Scientist: The target is PqqD, the pyrroloquinoline quinone biosynthesis peptide chaperone from Terrabacteria group bacterium ANGP1.

Target sequence: MSGHDPTQDGRPKLRASVKMRYDPVRKRFVLLLPEKAVLLSETAAEILQLCDGGSTVAELIADLERKYPTAELRADVVEFLSQAVSKRWVEWVLPA

Starting binder: HVLEVTVEIGGQTYTIYVMSLDEEPDEVQVMVIPEGAESPDETLAVDLDLRLLLAGNYDELKRRAIEENPRFRDFLEENFDLLIEAARRWLDEQ

Structure prediction before any mutation:
Amino acid sequence: MSGHDPTQDGRPKLRASVKMRYDPVRKRFVLLLPEKAVLLSETAAEILQLCDGGSTVAELIADLERKYPTAELRADVVEFLSQAVSKRWVEWVLPA
Amino acid sequence: HVLEVTVEIGGQTYTIYVMSLDEEPDEVQVMVIPEGAESPDETLAVDLDLRLLLAGNYDELKRRAIEENPRFRDFLEENFDLLIEAARRWLDEQ
Repeated sequence: MSGHDPTQDGRPKLRASVKMRYDPVRKRFVLLLPEKAVLLSETAAEILQLCDGGSTVAELIADLERKYPTAELRADVVEFLSQAVSKRWVEWVLPA
Repeated sequence: HVLEVTVEIGGQTYTIYVMSLDEEPDEVQVMVIPEGAESPDETLAVDLDLRLLLAGNYDELKRRAIEENPRFRDFLEENFDLLIEAARRWLDEQ
């Protein structure tokens, strides 16, 4: 059994305590946490919208690469997701 | 701090969120979302100037909110007090 690495096998999911709401004045999504609101970049919002617990990181990156074929996304997406998990925005849904 | 309150207006439930998007805010953000909203077009978002809010100049706040959100004029004319109540509660909880 290989070692457990959530960036390889995990499926990122927005935590239930965290909500995304669209702000039509700023034309950006806002992340609503119990303690603060964070205005999301368009890229951050697109990543978090794919964090439904149903896609691996690789599948999420592949979806984004189809939409943005000239961008080098993998390292940035992995780093963003690592930060989002550390901030308790996202959790890993792991294989059983 | 994000304040979340639920209100009923004419049989429709709305959720009001009050927050600040800045660490040193000059505005308070208020979002009003009807229950069952399926589109961003159903969301009302209002920025309330903090100096006007603290001074109690609600008439000017309402005028600006309507100017920025003309689609919501009737709602704001009738219900702006609810947004102010939520915003002042948010201030008290800071």

Colleague: Every structure and binding outcome here comes from prediction, not measurement.

Scientist: The first round changes two binder loop residues: V to F at position 2 and P to I at position 40. V2 rests on the target's K36 and A37, and P40 on its Y22. How does predicted affinity change?

Colleague: It probably falls, so we keep the starting design. No reliable bound structure emerges. Phenylalanine may be too bulky there, but either mutation could be responsible.

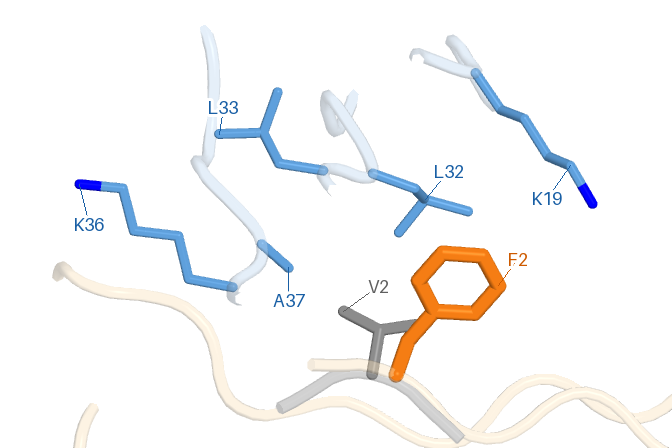
V to F at position 2 near target K36 and A37, with the old side chain gray, the new one orange and target residues blue. In every panel, a dashed line is a polar contact in that particular model; some don't hold up in repeat predictions, and the text doesn't count them.

Scientist: Loop residue L21 lies against the target's R26, V30 and A37. Does L to Y at position 21 hold the target more firmly?

Colleague: Yes, by prediction, and this becomes the working design. Tyrosine keeps those contacts, reaches the target's L39 and hydrogen-bonds to its D23. Binder E24 also gains a salt bridge to target R26. A ring with a polar tip seems to suit this greasy patch with charged edges.

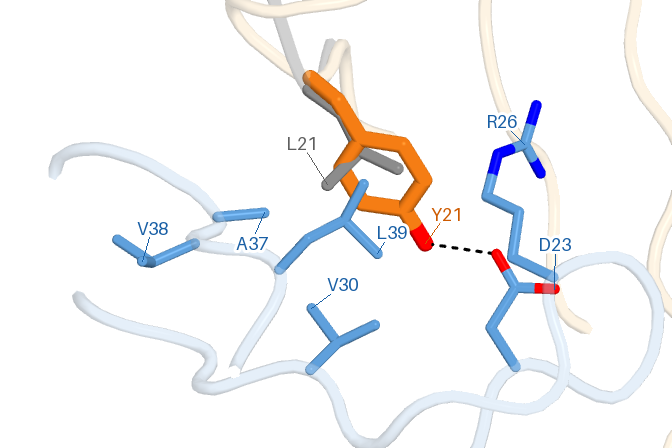
L to Y at position 21, with target D23, R26, V30, A37 and L39.

Scientist: Take H to R at position 1 and Y to F at position 17. H1's backbone hydrogen-bonds to target E35. Y17, on strand 2, touches the target's L32 and R21, hydrogen-bonding to the latter. Stronger, weaker or no change?

Colleague: No real predicted change, so neither stays. The backbone bond and ring packing survive, while the hydrogen bond to R21 goes and binder M19 leaves L32. The hydroxyl may matter less than the ring.

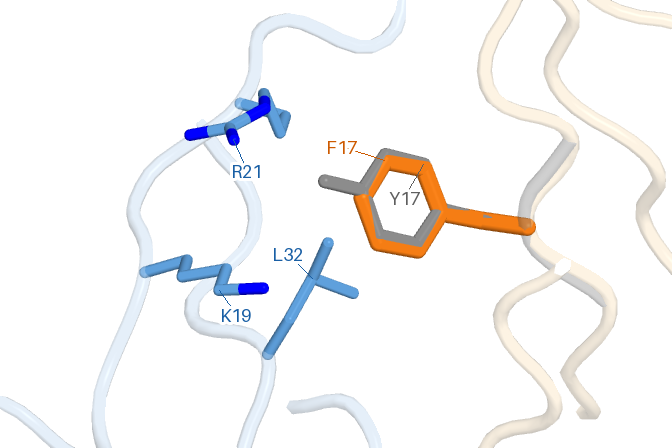
Y to F at position 17, with target K19, R21 and L32.

Scientist: Consider M to F at position 19, where strand 2 meets the target's L32 and A37. Does it raise, lower or preserve binding?

Colleague: It raises predicted binding and joins the working design. Phenylalanine touches the same residues, perhaps covering them more snugly with its rigid ring. Binder V2 also gains a backbone hydrogen bond to target P34.

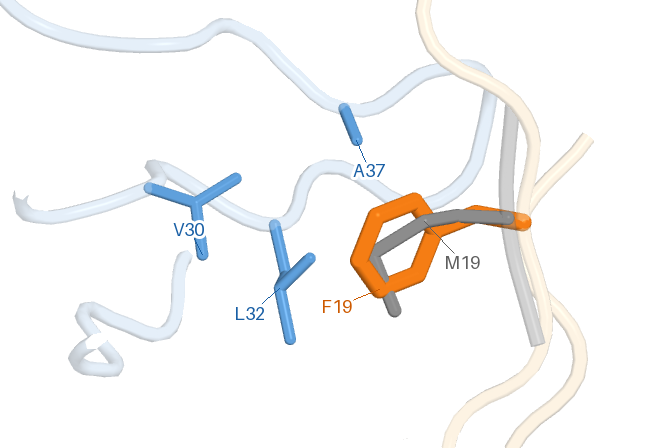
M to F at position 19, with target V30, L32 and A37.

Scientist: In a binder loop, P40 contacts target Y22, and T43 contacts target P24. What do P to H at position 40 and T to I at position 43 do to affinity?

Colleague: They probably raise it, and both are kept. H40 touches the target's Y22 and F29, and I43 its Y22 and P24. Larger side chains likely cover this cluster of rings better, though their contributions can't be separated.

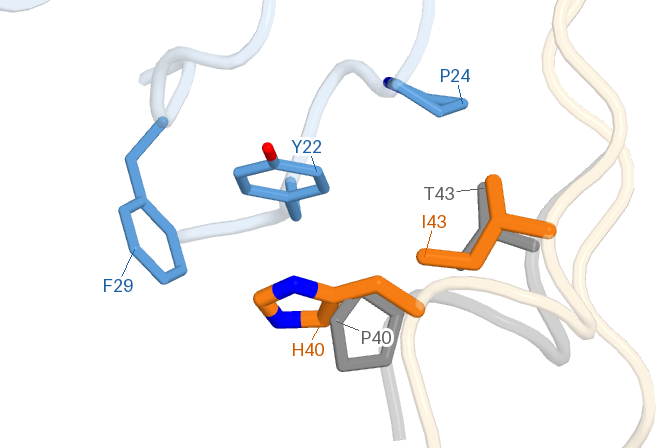
P to H at position 40 and T to I at position 43, with target Y22, P24 and F29.

Scientist: E27, on strand 3, forms a salt bridge with target R26. Does E to K at position 27 tighten the hold?

Colleague: No, the modelled hold is about as firm, so E27 stays. Lysine puts a positive charge near R26 at no evident cost, perhaps because binder E24 and D47 also pair with that arginine.

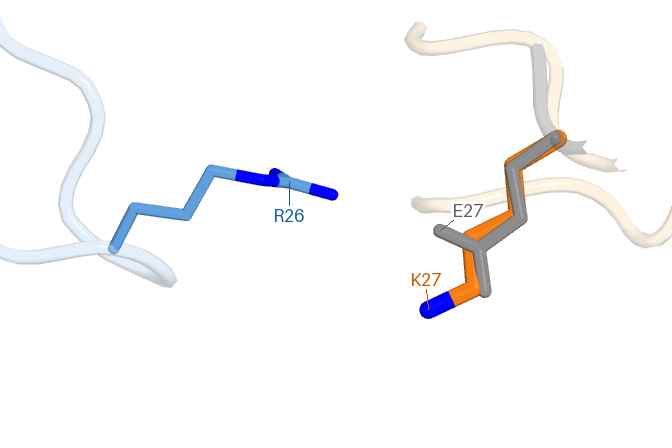
E to K at position 27, with target R26.

Scientist: Loop residue D22 only grazes target K36. Where does D to E at position 22 belong: stronger, weaker or unchanged?

Colleague: Predicted unchanged, and it's dropped. Glutamate makes no lasting contact with the target, so the extra length seems to offer nothing.

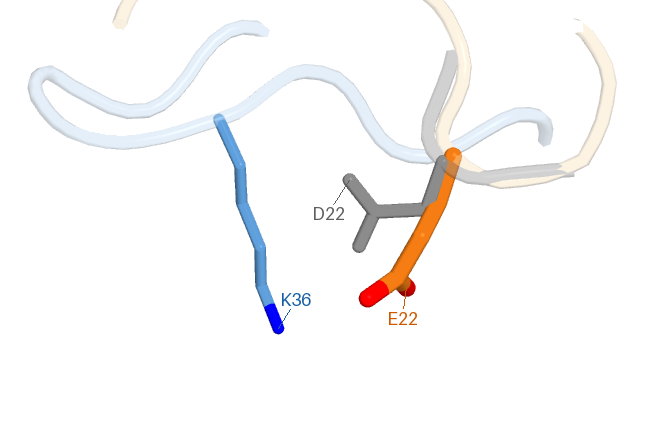
D to E at position 22, with target K36.

Scientist: Consider E to D at position 4 and E to I at position 24. E4, on strand 1, forms a salt bridge with target K19, and loop residue E24 with target R26. What happens to binding?

Colleague: Predicted binding is preserved, and the working design stands. Aspartate still pairs with K19, while isoleucine leans against R26. That packing may offset the lost salt bridge.

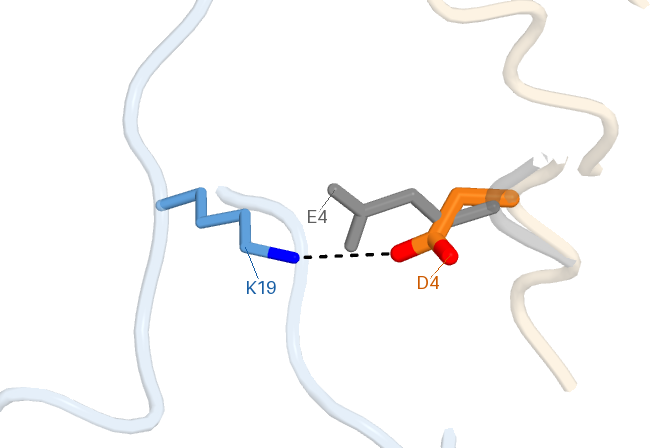
E to D at position 4, with target K19.

Scientist: How do D to Y at position 22 and Q to Y at position 29 affect affinity? D22 skims target K36, while Q29, on strand 3, lies against target R26.

Colleague: Predicted affinity drops sharply, and both are discarded. There's no trustworthy complex to inspect. Either ring might crowd the interface, but that's a guess.

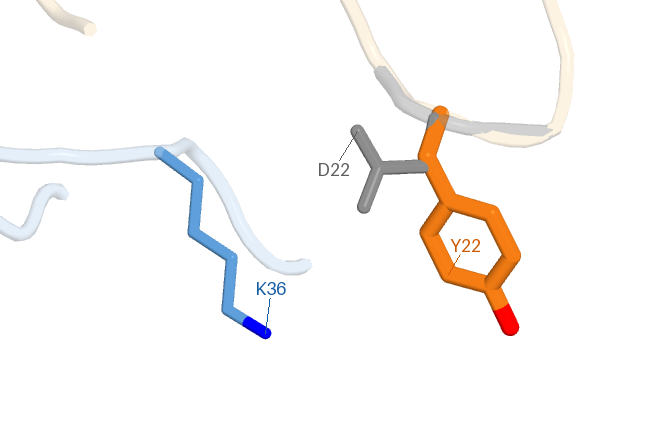
D to Y at position 22, laid onto the earlier design's pose, with target K36.

Scientist: A45, on strand 4, touches target P24. Is the target held more firmly with A to R at position 45?

Colleague: No, about equally in the prediction, so alanine stays. Arginine spreads over the target's D23, P24 and V25 and forms a salt bridge with D23. It also approaches the target's positive R26, which may cancel the benefit.

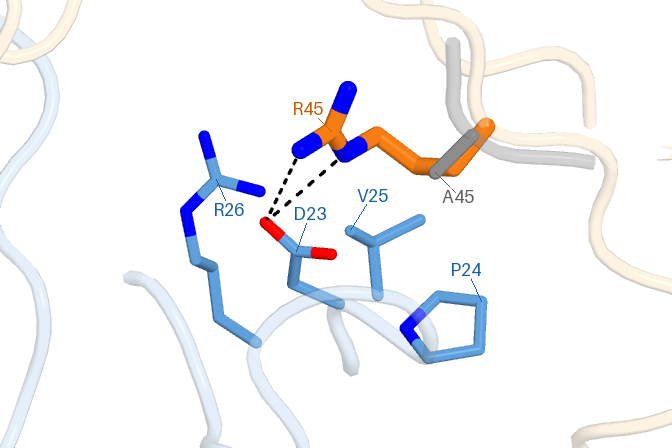
A to R at position 45, with target D23, P24, V25 and R26.

Scientist: And A to I at position 45, replacing that same contact with P24: stronger, weaker or no change?

Colleague: No predicted change, and it isn't kept. Isoleucine also covers the target's D23, P24 and V25, and binder M31 picks up target R21. With no gain even without repulsion, extra contact here may simply be worth little.

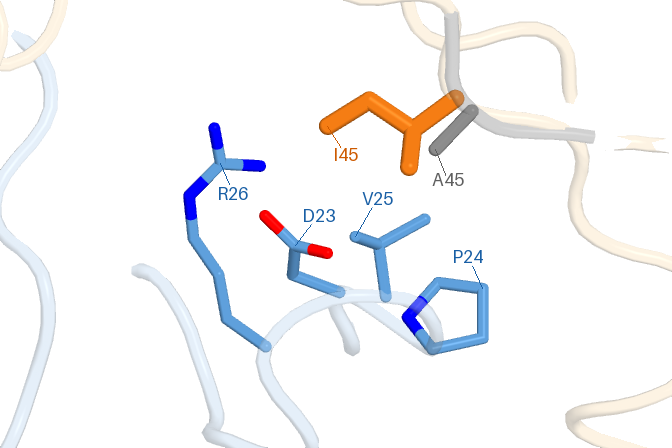
A to I at position 45, with target D23, P24, V25 and R26.

Scientist: Y21 hydrogen-bonds to target D23 and sits against its R26, V30, A37 and L39. Does Y to K at position 21 raise, lower or preserve binding?

Colleague: It greatly lowers predicted binding, so tyrosine stays. Lysine retains only R26, a like charge, and binder V2 loses its bond to target P34. Binder F19 reaches target V30 and binder Q29 bonds to target D23, but that apparently can't replace the ring.

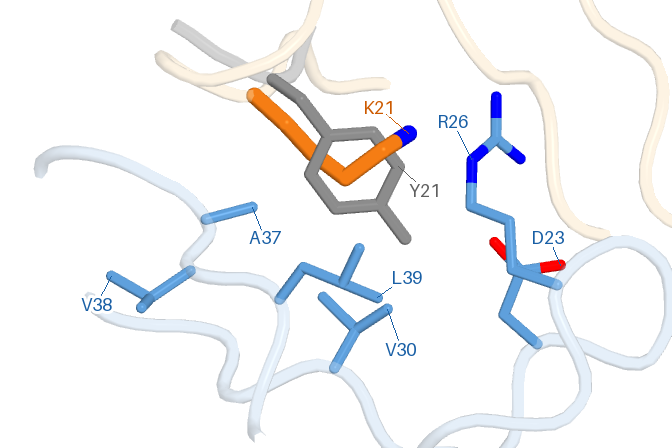
Y to K at position 21, with target D23, R26, V30, A37 and L39.

Scientist: Now H to S at position 1 and E to I at position 27. H1 has the backbone bond to target E35, and E27 the salt bridge to target R26. How does affinity respond?

Colleague: It probably rises, and both enter the working design. Serine keeps the backbone bond, isoleucine only brushes R26, and binder Q29 gains a hydrogen bond to target D23. These contacts don't clearly explain the gain or single out either mutation.

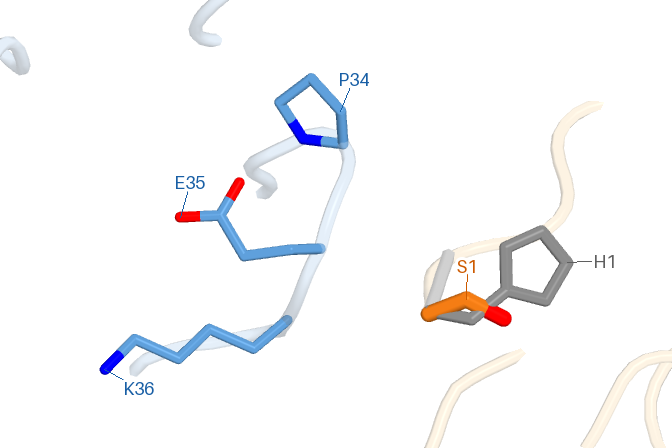
H to S at position 1, with target P34, E35 and K36.

Scientist: Y21 spans the target patch from D23 to L39, while I27 hardly meets target R26. Do Y to D at position 21 and I to W at position 27 give a firmer hold?

Colleague: No, a far weaker predicted one, and neither is kept. Aspartate just grazes target L39, and tryptophan finds no stable contact. Binder Q29 switches from target D23 to R26, and binder F19 reaches target V30. Losing the tyrosine is the likely cause, given the lysine result, though tryptophan may contribute.

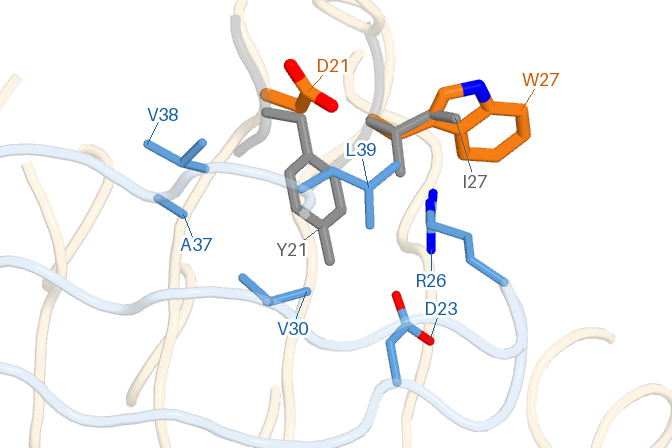
Y to D at position 21 and I to W at position 27, with target D23, R26, V30, A37 and L39.

Scientist: M31, on strand 3, rests against target D23. How would you classify M to P at position 31?

Colleague: As a much weaker predicted binder, so methionine stays. Proline has no consistent target contact, and binder Q29 again trades target D23 for R26. Lacking a backbone NH, proline may also distort the strand.

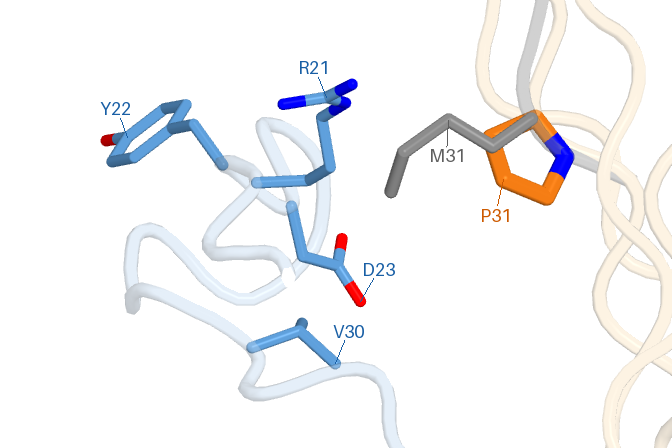
M to P at position 31, with target R21, Y22, D23 and V30.

Scientist: Consider Y to E at position 17. Y17 lies across the target's K19, R21 and L32 and hydrogen-bonds to R21. What happens to binding?

Colleague: Predicted binding falls steeply, with no dependable pose, so Y17 stays. Glutamate might seem to suit two positive neighbours, but phenylalanine was tolerated, suggesting that the ring's packing is what counts.

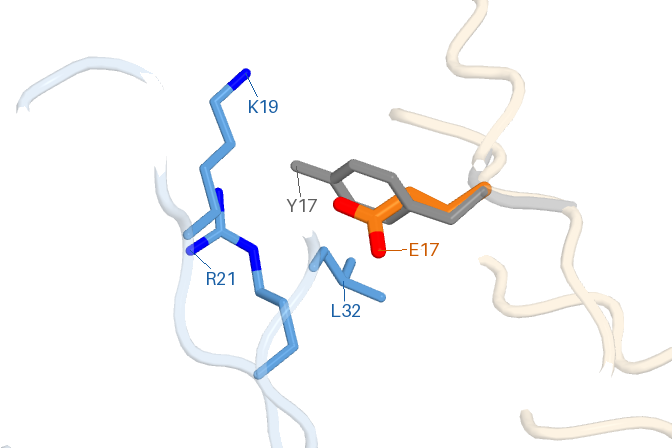
Y to E at position 17, laid onto the earlier design's pose, with target K19, R21 and L32.

Scientist: Which design comes out best?

Colleague: The working design, carrying S1, F19, Y21, I27, H40 and I43. It is predicted to bind far better than the start, with a confidently modelled interface.

Final binder: SVLEVTVEIGGQTYTIYVFSYDEEPDIVQVMVIPEGAESHDEILAVDLDLRLLLAGNYDELKRRAIEENPRFRDFLEENFDLLIEAARRWLDEQ

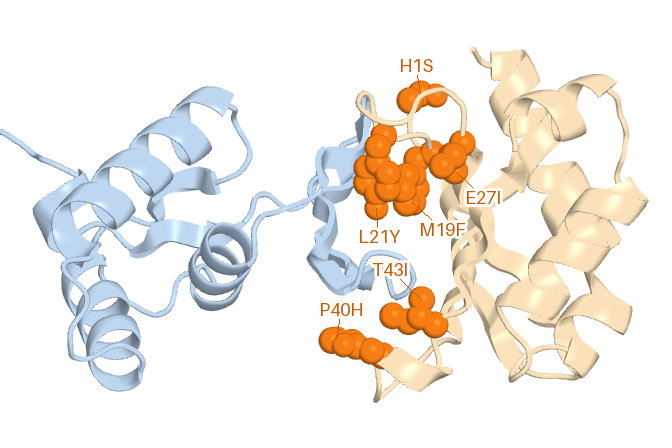
The final complex, with the target pale blue, the binder pale orange and side chains that differ from the start as orange spheres.

Scientist: So what does this target want from a binder?

Colleague: The predictions favor aromatic rings at binder positions 17, 19 and 21, covering the target's L32, A37, V30 and L39, with tyrosine at 21 also bonding to target D23. They favor histidine at 40 together with isoleucine at 43, against the target's Y22, P24 and F29. Backbone bonds from binder positions 1 and 2 hold the target's P34 and E35.

Binder acids at 4, 24 and 47 pair with the target's K19 and R26, though the one at 24 looks replaceable. Serine at 1 and isoleucine at 27 are favored as a pair, while enlarging position 45 brings no predicted gain. The predictions argue against charged replacements for the rings at 17 and 21, proline at 31, and the combinations F2 with I40 and Y22 with Y29 in the binder.